# Designing a nanobody against a Natronorubrum halobacterial output domain

The target is a halobacterial output domain-containing protein from Natronorubrum.

Target sequence: MKSHYDQQIITDGGTETFIKREPNEPVSQTIIRGIAEIEGVPECNLSPLYNSVEPELLNRLMKHSQRHQSDLSIEFTYEGWTILVRGDKEIKITDDALNCKNS

Starting nanobody, numbered sequentially rather than by an antibody scheme: QVQLQESGGGLVQPGGSLTLSCAASGYTFSTSTFGWFRQAPGKENEGVAAISHNGYIMTYADSVKGRFTISRDNAKDTVYLRMNSLKPEDTAIYYCASAEGTKIRDRIYDYWGQGTQVTVSS

Computed backbone of the complex, before any changes:
Amino acid sequence: MKSHYDQQIITDGGTETFIKREPNEPVSQTIIRGIAEIEGVPECNLSPLYNSVEPELLNRLMKHSQRHQSDLSIEFTYEGWTILVRGDKEIKITDDALNCKNS
Amino acid sequence: QVQLQESGGGLVQPGGSLTLSCAASGYTFSTSTFGWFRQAPGKENEGVAAISHNGYIMTYADSVKGRFTISRDNAKDTVYLRMNSLKPEDTAIYYCASAEGTKIRDRIYDYWGQGTQVTVSS
């Protein structure tokens, strides 16, 4: 009989996930990279971010907000996740527990 | 091959703070995802927090969000769990675990530490 450590399937329990930007990475690329890593798939397997938000406009808004230190917050859905972007803060991603993304 | 050793557990009053450390050894630290898990008496093991191999992605259970912070220092091969605003419900044995690769959710963790006791009581 194997110990529970050998066979344990553990959900990481994550309902709130944060993605740090890499140096000089646009916010749009941070979102794509982060979601791909969370789901364990190549970036090319994700739907185009353009279908959820125009990526160049997102990047320009966030750059403007950072330069002017404005209190801008953008929230949208991508790949079944709720994405929250604020200034130069880490990107926050939450699972919509009432609407499972694969259901 | 990763070997994990937790430290920093102890007795603390409600509202207090504690930082757990997980010292890792092995050639795969920088390519591994790490998680903190806990098991309270009479309860199933539950995921508390996880951090990606490069430290850019962190995820937290709803029960600890806003109170706990996971981090890693790849130069020291160490993962941390900073626990603030501790509650009696946080009393458990805390385990550090790791797995190869970049997936951070809903995965099997291959390597486990022996655990460190955290007790929150008045």

All structures and binding changes here come from computer prediction, not from the lab.

## CDR3 and its neighbouring loops

What would you expect from T33L/D106G/Y109F, one mutation in CDR1 and two in CDR3? Expect stronger binding, the prediction says, so this mutant becomes the template for further changes. Phe109 rests against the target's Ile9, whereas tyrosine only grazed its Tyr5, and the binder's Ile104 and Arg105 gain backbone hydrogen bonds to the target's Ile38. Position 33 makes no lasting contact and 106 hardly any. Glycine may let CDR3 settle, but the three mutations share the credit.

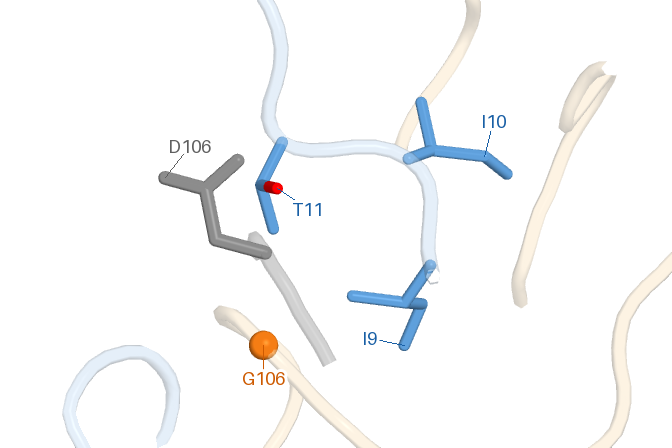
D106G near the target's Ile9, Ile10 and Thr11, with the old side chain gray, the new one orange and target residues blue. In every panel, a dashed line is a polar contact in that particular model; the text goes by what most predictions agree on, which may be fewer bonds.

With I57V/K103S/I108L, is binding tightened or loosened? Loosened, by the look of the prediction. In CDR2, the shorter Val57 no longer reaches Gly34 in the target's helix. In CDR3, Ser103 trades contact with the target's Gly40 for a hydrogen bond to its Ile38 backbone, and Leu108 meets its Gln7. These gains may not repay the thinner packing.

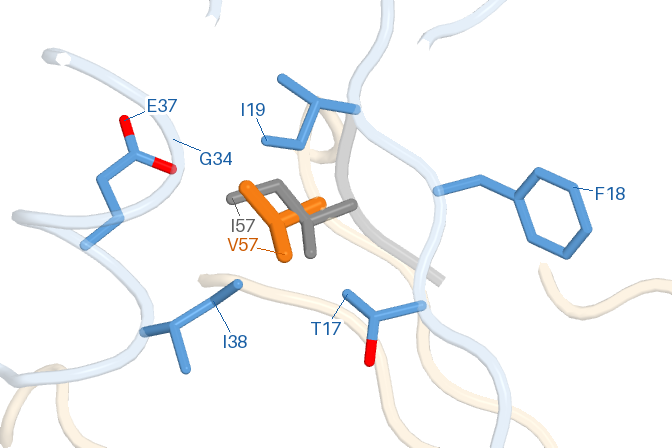
I57V beside the target's Ile19, Gly34, Glu37 and Ile38.

What is your call on G55D/Y56V/I108V: keep, cut or indifferent? Cut; predicted binding worsens. Asp55 in CDR2 forms a salt bridge with the target's Lys20, and Val108 touches its Gln7. Val56 keeps the backbone bond to that lysine but loses tyrosine's packing against it and the target's Glu22. A new charge pair does not guarantee a better interface.

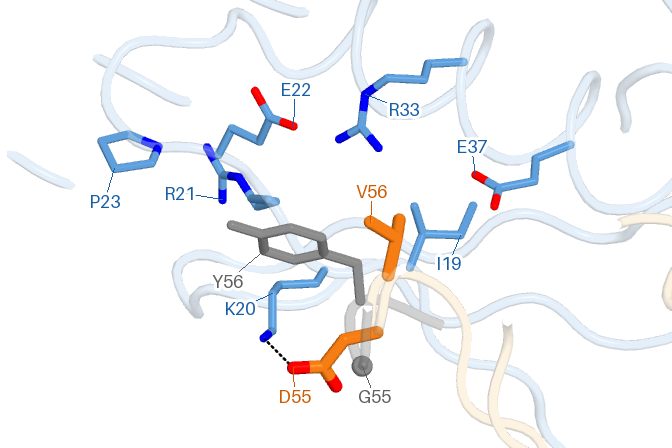
Y56V and G55D near the target's Lys20, Arg21 and Glu22.

What should L33A/T102S/I108T do? Expect weaker binding in the model. Position 33 still stays clear of the target. In CDR3, Ser102 barely reaches the target's Glu37, where threonine packed, and Thr108 loses a faint touch on its Gln7. Both CDR3 backbone bonds to the target's Ile38 disappear, suggesting that the smaller side chains support the loop less well.

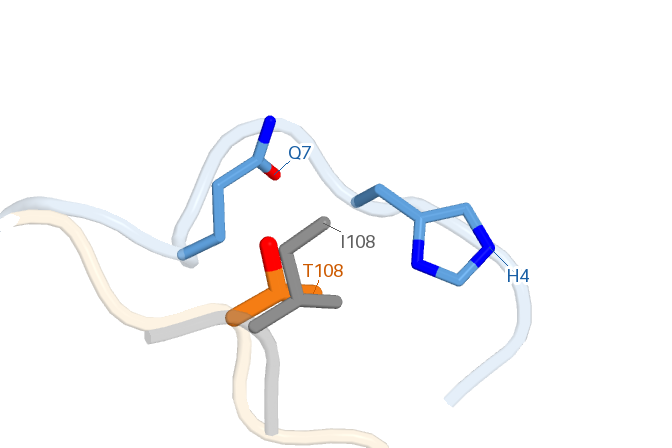
I108T near the target's His4 and Gln7.

## Along the target's strand and helix

Does Y56G/M58F/K103Y tighten or loosen binding? It tightens it, as predicted, and becomes the template. Gly56 gives up side-chain packing but retains the backbone bond to the target's Lys20. Phe58 in CDR2 spreads across the target's Phe18, Lys20 and Glu90, where methionine packed only on the lysine. Tyr103 leaves the target's Gly40 to lie against its Glu37 and Ile38, adding a hydrogen bond. Broad rings plausibly suit these surfaces, though no mutation is tested alone.

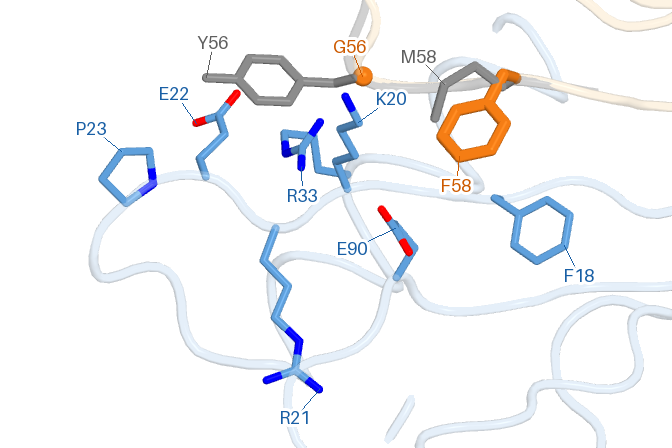
M58F and Y56G with the target's Phe18, Lys20, Glu22 and Glu90.

Would you keep or cut G55L/G106S/R107M? Cut; modelled binding worsens sharply. Leu55 and Ser106 barely meet the target, and Met107 in CDR3 only skims its Ile9, against which arginine packed. The binder's Arg105 also loses its backbone bond. Glycine allows backbone angles that other residues resist, so replacing two may strain the loops.

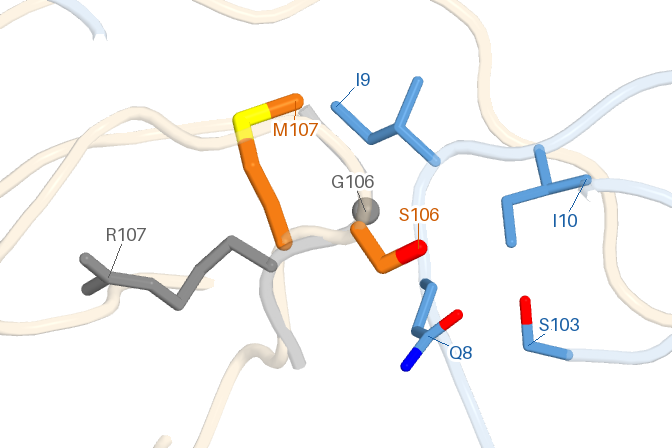
R107M and G106S near the target's Gln8, Ile9 and Ile10, with the old binder laid onto the new pose.

What would you expect of G55Q/Y103K/R105M? Expect much weaker predicted binding. Met105 in CDR3 still packs on the target's Ile38 and Trp81, but lacks arginine's salt bridges to its Glu39 and Asp95, and the backbone bond goes too. Lys103 and Gln55 make only glancing contact. Hydrophobic bulk probably supplies only part of what this acidic patch wants.

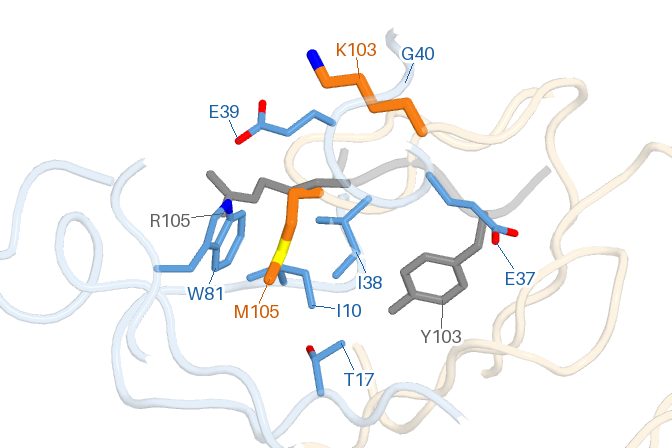
R105M and Y103K among the target's Glu37, Ile38, Glu39 and Trp81.

With Y103N/G106H/I108N, all in CDR3, is binding tighter or looser? Looser, going by the model. Asn103 loses tyrosine's packing and hydrogen bond on the target's helix, while His106 and Asn108 remain marginal. Farther off, the salt bridge between the binder's framework Lys65 and the target's Glu16 breaks, so the disturbance seems to spread.

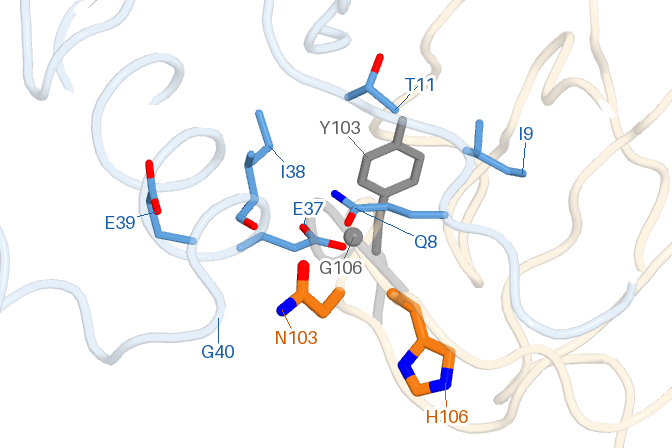
Y103N and G106H near the target's Gln8, Glu37 and Ile38.

Is G55W/Y103N/R105F one to keep or cut? Cut; computed binding falls steeply. Trp55 packs on the target's Lys20, Asn103 swaps tyrosine's contacts for a hydrogen bond to its Ile38 backbone, and Phe105 covers its Thr17, Ile38 and Trp81. Yet both salt bridges from position 105 are gone, and the added rings apparently cannot compensate.

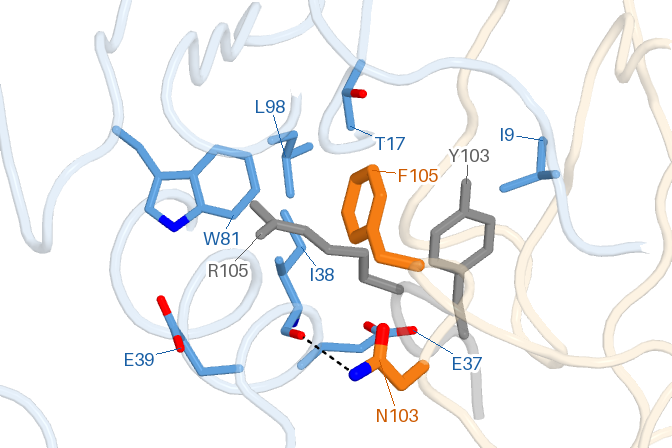
R105F and Y103N with the target's Thr17, Ile38, Glu39 and Trp81.

What happens with A50M/I57F/T102Y? Expect far weaker binding, with the model unable to place the binder reliably. In the template, CDR2's Ala50 touches the target's Ile9, Ile57 nestles against its Ile19, Glu37 and Ile38, and Thr102 meets its Glu37. Enlarging all three could overcrowd the interface, but there are no trustworthy new contacts to check.

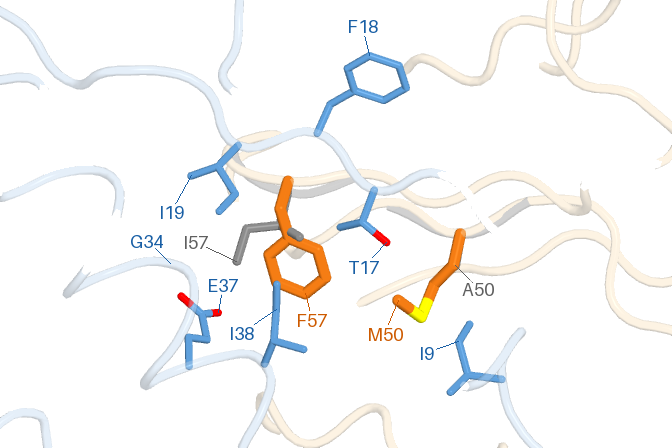
I57F and A50M near the target's Ile9, Ile19 and Ile38, with the mutant laid onto the template's pose.

Does R105H/G106S/R107V tighten or loosen the hold? It loosens it, in the prediction. His105 hydrogen-bonds to the backbone of the target's Ile38 and touches its Glu39, but forms no salt bridge, as suits a shorter, mostly neutral residue. Val107 loses the packing on the target's Ile9, and Ser106 adds almost nothing.

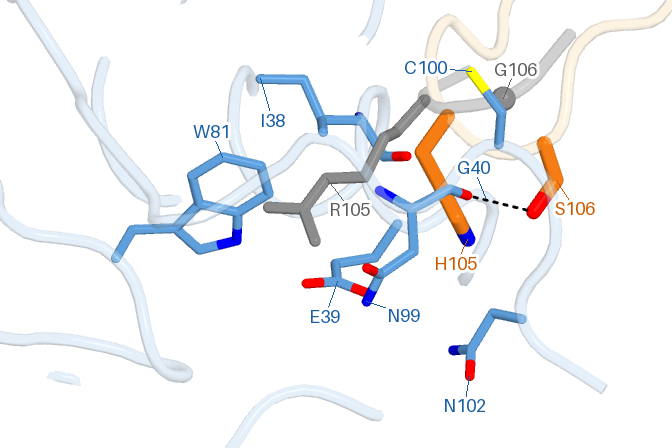
R105H and G106S near the target's Ile38, Glu39 and Trp81.

What is your call on I57L alone? Cut; predicted binding drops a long way. Leucine touches the same target residues as isoleucine, Ile19, Glu37 and Ile38, yet the binder's Thr102 and Tyr103 lose their hold on that glutamate. The two side chains differ only in where they branch, so precise shape here probably determines how CDR3 sits against the helix.

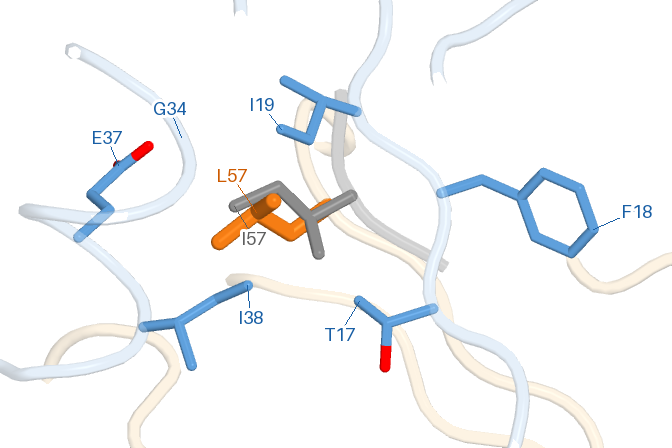
I57L beside the target's Ile19, Glu37 and Ile38.

What would Y103L/R105Q/G106R do? Expect weaker binding, by the model's account. Leu103 merely brushes the target's helix, and Gln105 retains only the packing on its Trp81. Arg106 restores a positive charge next door but finds no salt bridge, which suggests that the charge must sit at 105 to be useful.

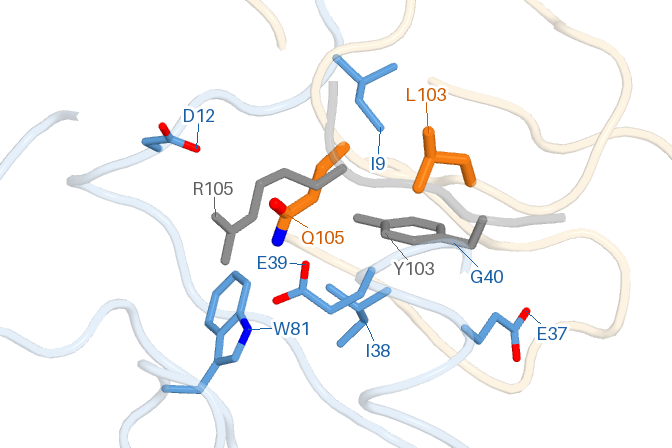
R105Q and Y103L near the target's Glu37, Ile38, Glu39 and Trp81.

With F58M/Y103K/I104L, is binding tightened or loosened? Seemingly neither, in the prediction, so the template stays. Met58 packs only on the target's Lys20, and Lys103 shifts to its Glu39 and Gly40. CDR3's Leu104 moves from that glycine to the target's Ile38, adding a backbone bond that may offset the losses. Neither ring is indispensable in this combination.

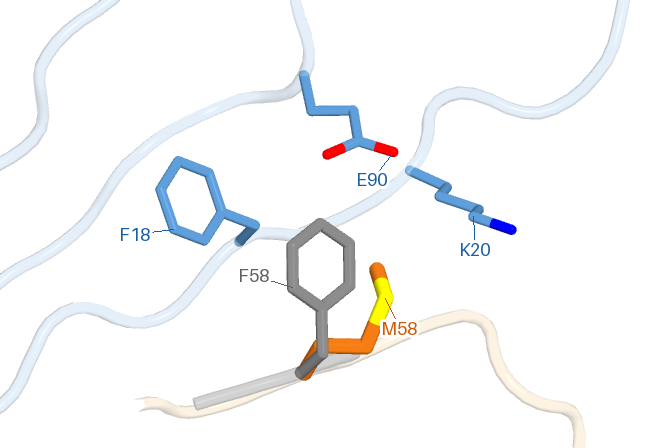
F58M with the target's Phe18, Lys20 and Glu90.

Should G56D/I57L/G106P be kept or cut? Cut; modelled binding is far worse, and no dependable arrangement emerges. Gly56 had bonded to the target's Lys20 backbone, while Gly106 barely met its Gln8. I57L was costly by itself, so any further harm from aspartate's charge or proline's rigidity is unknown.

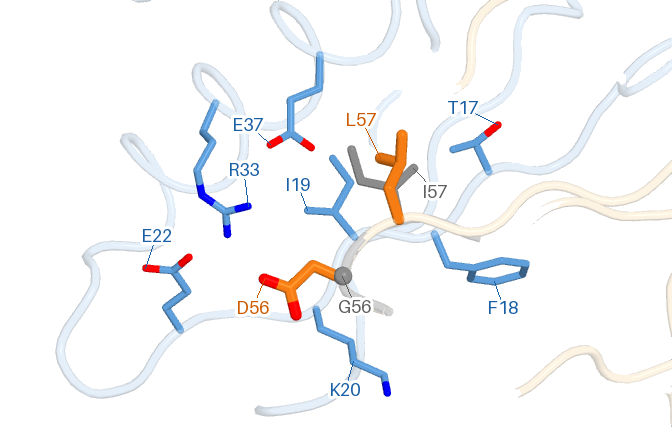
I57L and G56D near the target's Ile19, Lys20, Glu22 and Glu37.

What do you expect from F58L/R105K/R107M? Expect weaker computed binding. Leu58 keeps its backbone bond to the target's Phe18 but loses the packing, and Met107 slips off the target's Ile9. Lys105 preserves the salt bridge to the target's Glu39 but loses its Asp95, Ile38 and Trp81. Arginine's longer reach and flat tip probably matter alongside its charge.

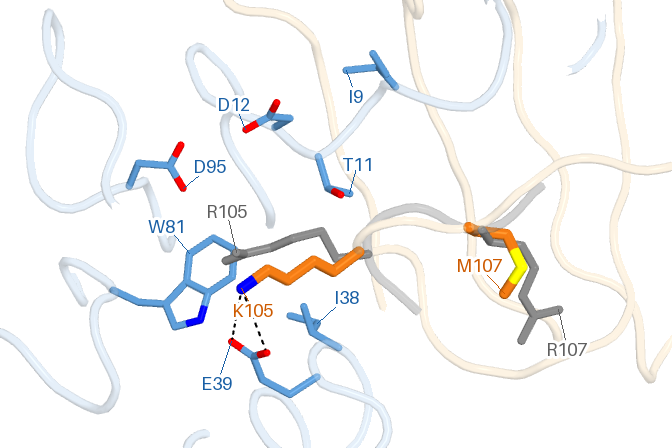
R105K and R107M near the target's Ile9, Glu39, Trp81 and Asp95.

## The loop edges and the target's N-terminal stretch

Does F109L, late in CDR3, tighten or loosen binding? It tightens it, by the look of the model, and becomes the template. Leucine keeps phenylalanine's packing on the target's Ile9 and gains a backbone hydrogen bond to its Gln7. This lone mutation earns the credit, perhaps because a smaller hydrophobic side chain lets the backbones approach.

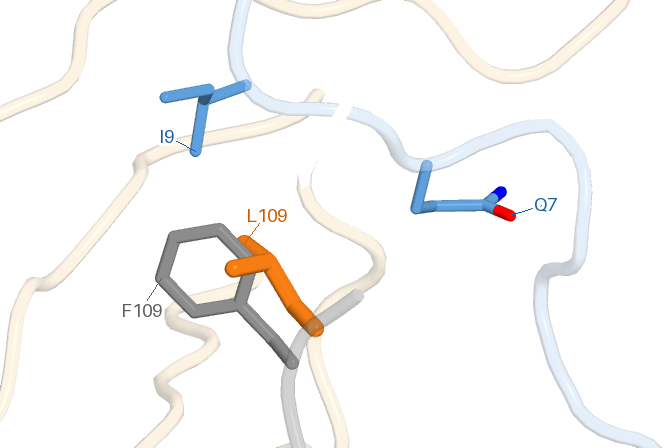
F109L beside the target's Gln7 and Ile9.

What is your call on G55E/T102Y/L109N? Cut; predicted binding worsens greatly. Asn109 loses both the backbone bond and the packing on the target's Ile9, an unpromising partner for a polar amide. Tyr102 barely meets the target's Glu37, and Glu55 forms no salt bridge with its Lys20.

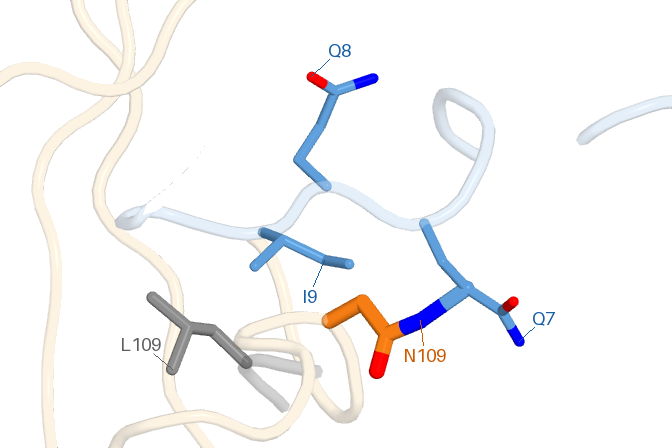
L109N near the target's Gln7, Gln8 and Ile9.

What would you expect from G56Y/G106M/I108L? Expect much weaker binding in the prediction. Tyr56 regains packing on the target's Lys20 and Glu22, but Met106 only grazes the target and Leu108 has no lasting contact. The binder shifts, with its Phe37 and Asn45 leaving the target's Gln7 and its Ala50 leaving the target's Ile9. Which mutation drives this is unclear.

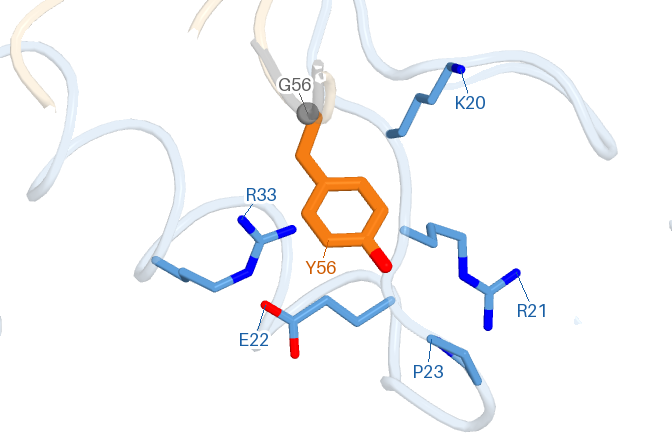
G56Y near the target's Lys20, Arg21 and Glu22.

## What the target wants

The best design carries T33L/Y56G/M58F/K103Y/D106G/Y109L. Its interface is modelled with confidence, and its predicted binding is far better than the starting nanobody's.

Final sequence: QVQLQESGGGLVQPGGSLTLSCAASGYTFSTSLFGWFRQAPGKENEGVAAISHNGGIFTYADSVKGRFTISRDNAKDTVYLRMNSLKPEDTAIYYCASAEGTYIRGRILDYWGQGTQVTVSS

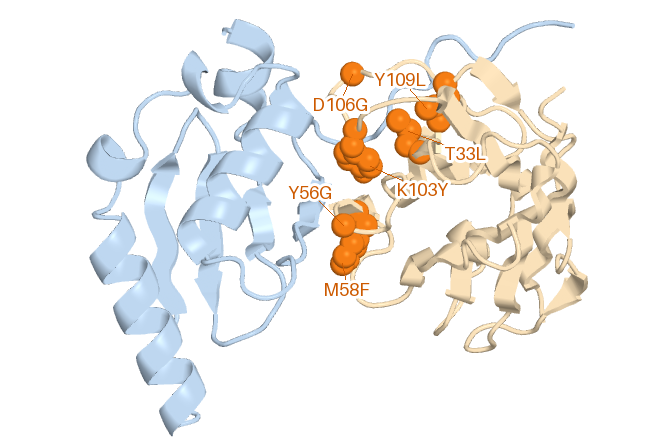
The final complex, with the target pale blue, the binder pale orange and side chains that differ from the start as orange spheres.

The predictions favor backbone pairing along the target's strand and adjoining loops, with binder positions 56, 58, 60 and 62 bonding to its Lys20, Phe18, Glu16 and Gly14. Phe58 adds broad packing there, and Lys65 a salt bridge.

At the target's helix, they favor isoleucine specifically at 57, threonine at 102, and arginine at 105, which combines packing with two salt bridges. Tyr103 fits well, although lysine serves alongside Met58 and Leu104. At the target's N-terminal stretch, they favor Arg107 and the compact, hydrophobic Leu109, each pairing backbones and packing on its Ile9.

The predictions argue against reshaping Ile57, replacing Arg105, adding bulk at 102 or making 109 polar. They also favor glycine at 55 and 106 and isoleucine at 108. Apart from Ile57, these cautions rest on combined mutations, so each position's share remains uncertain.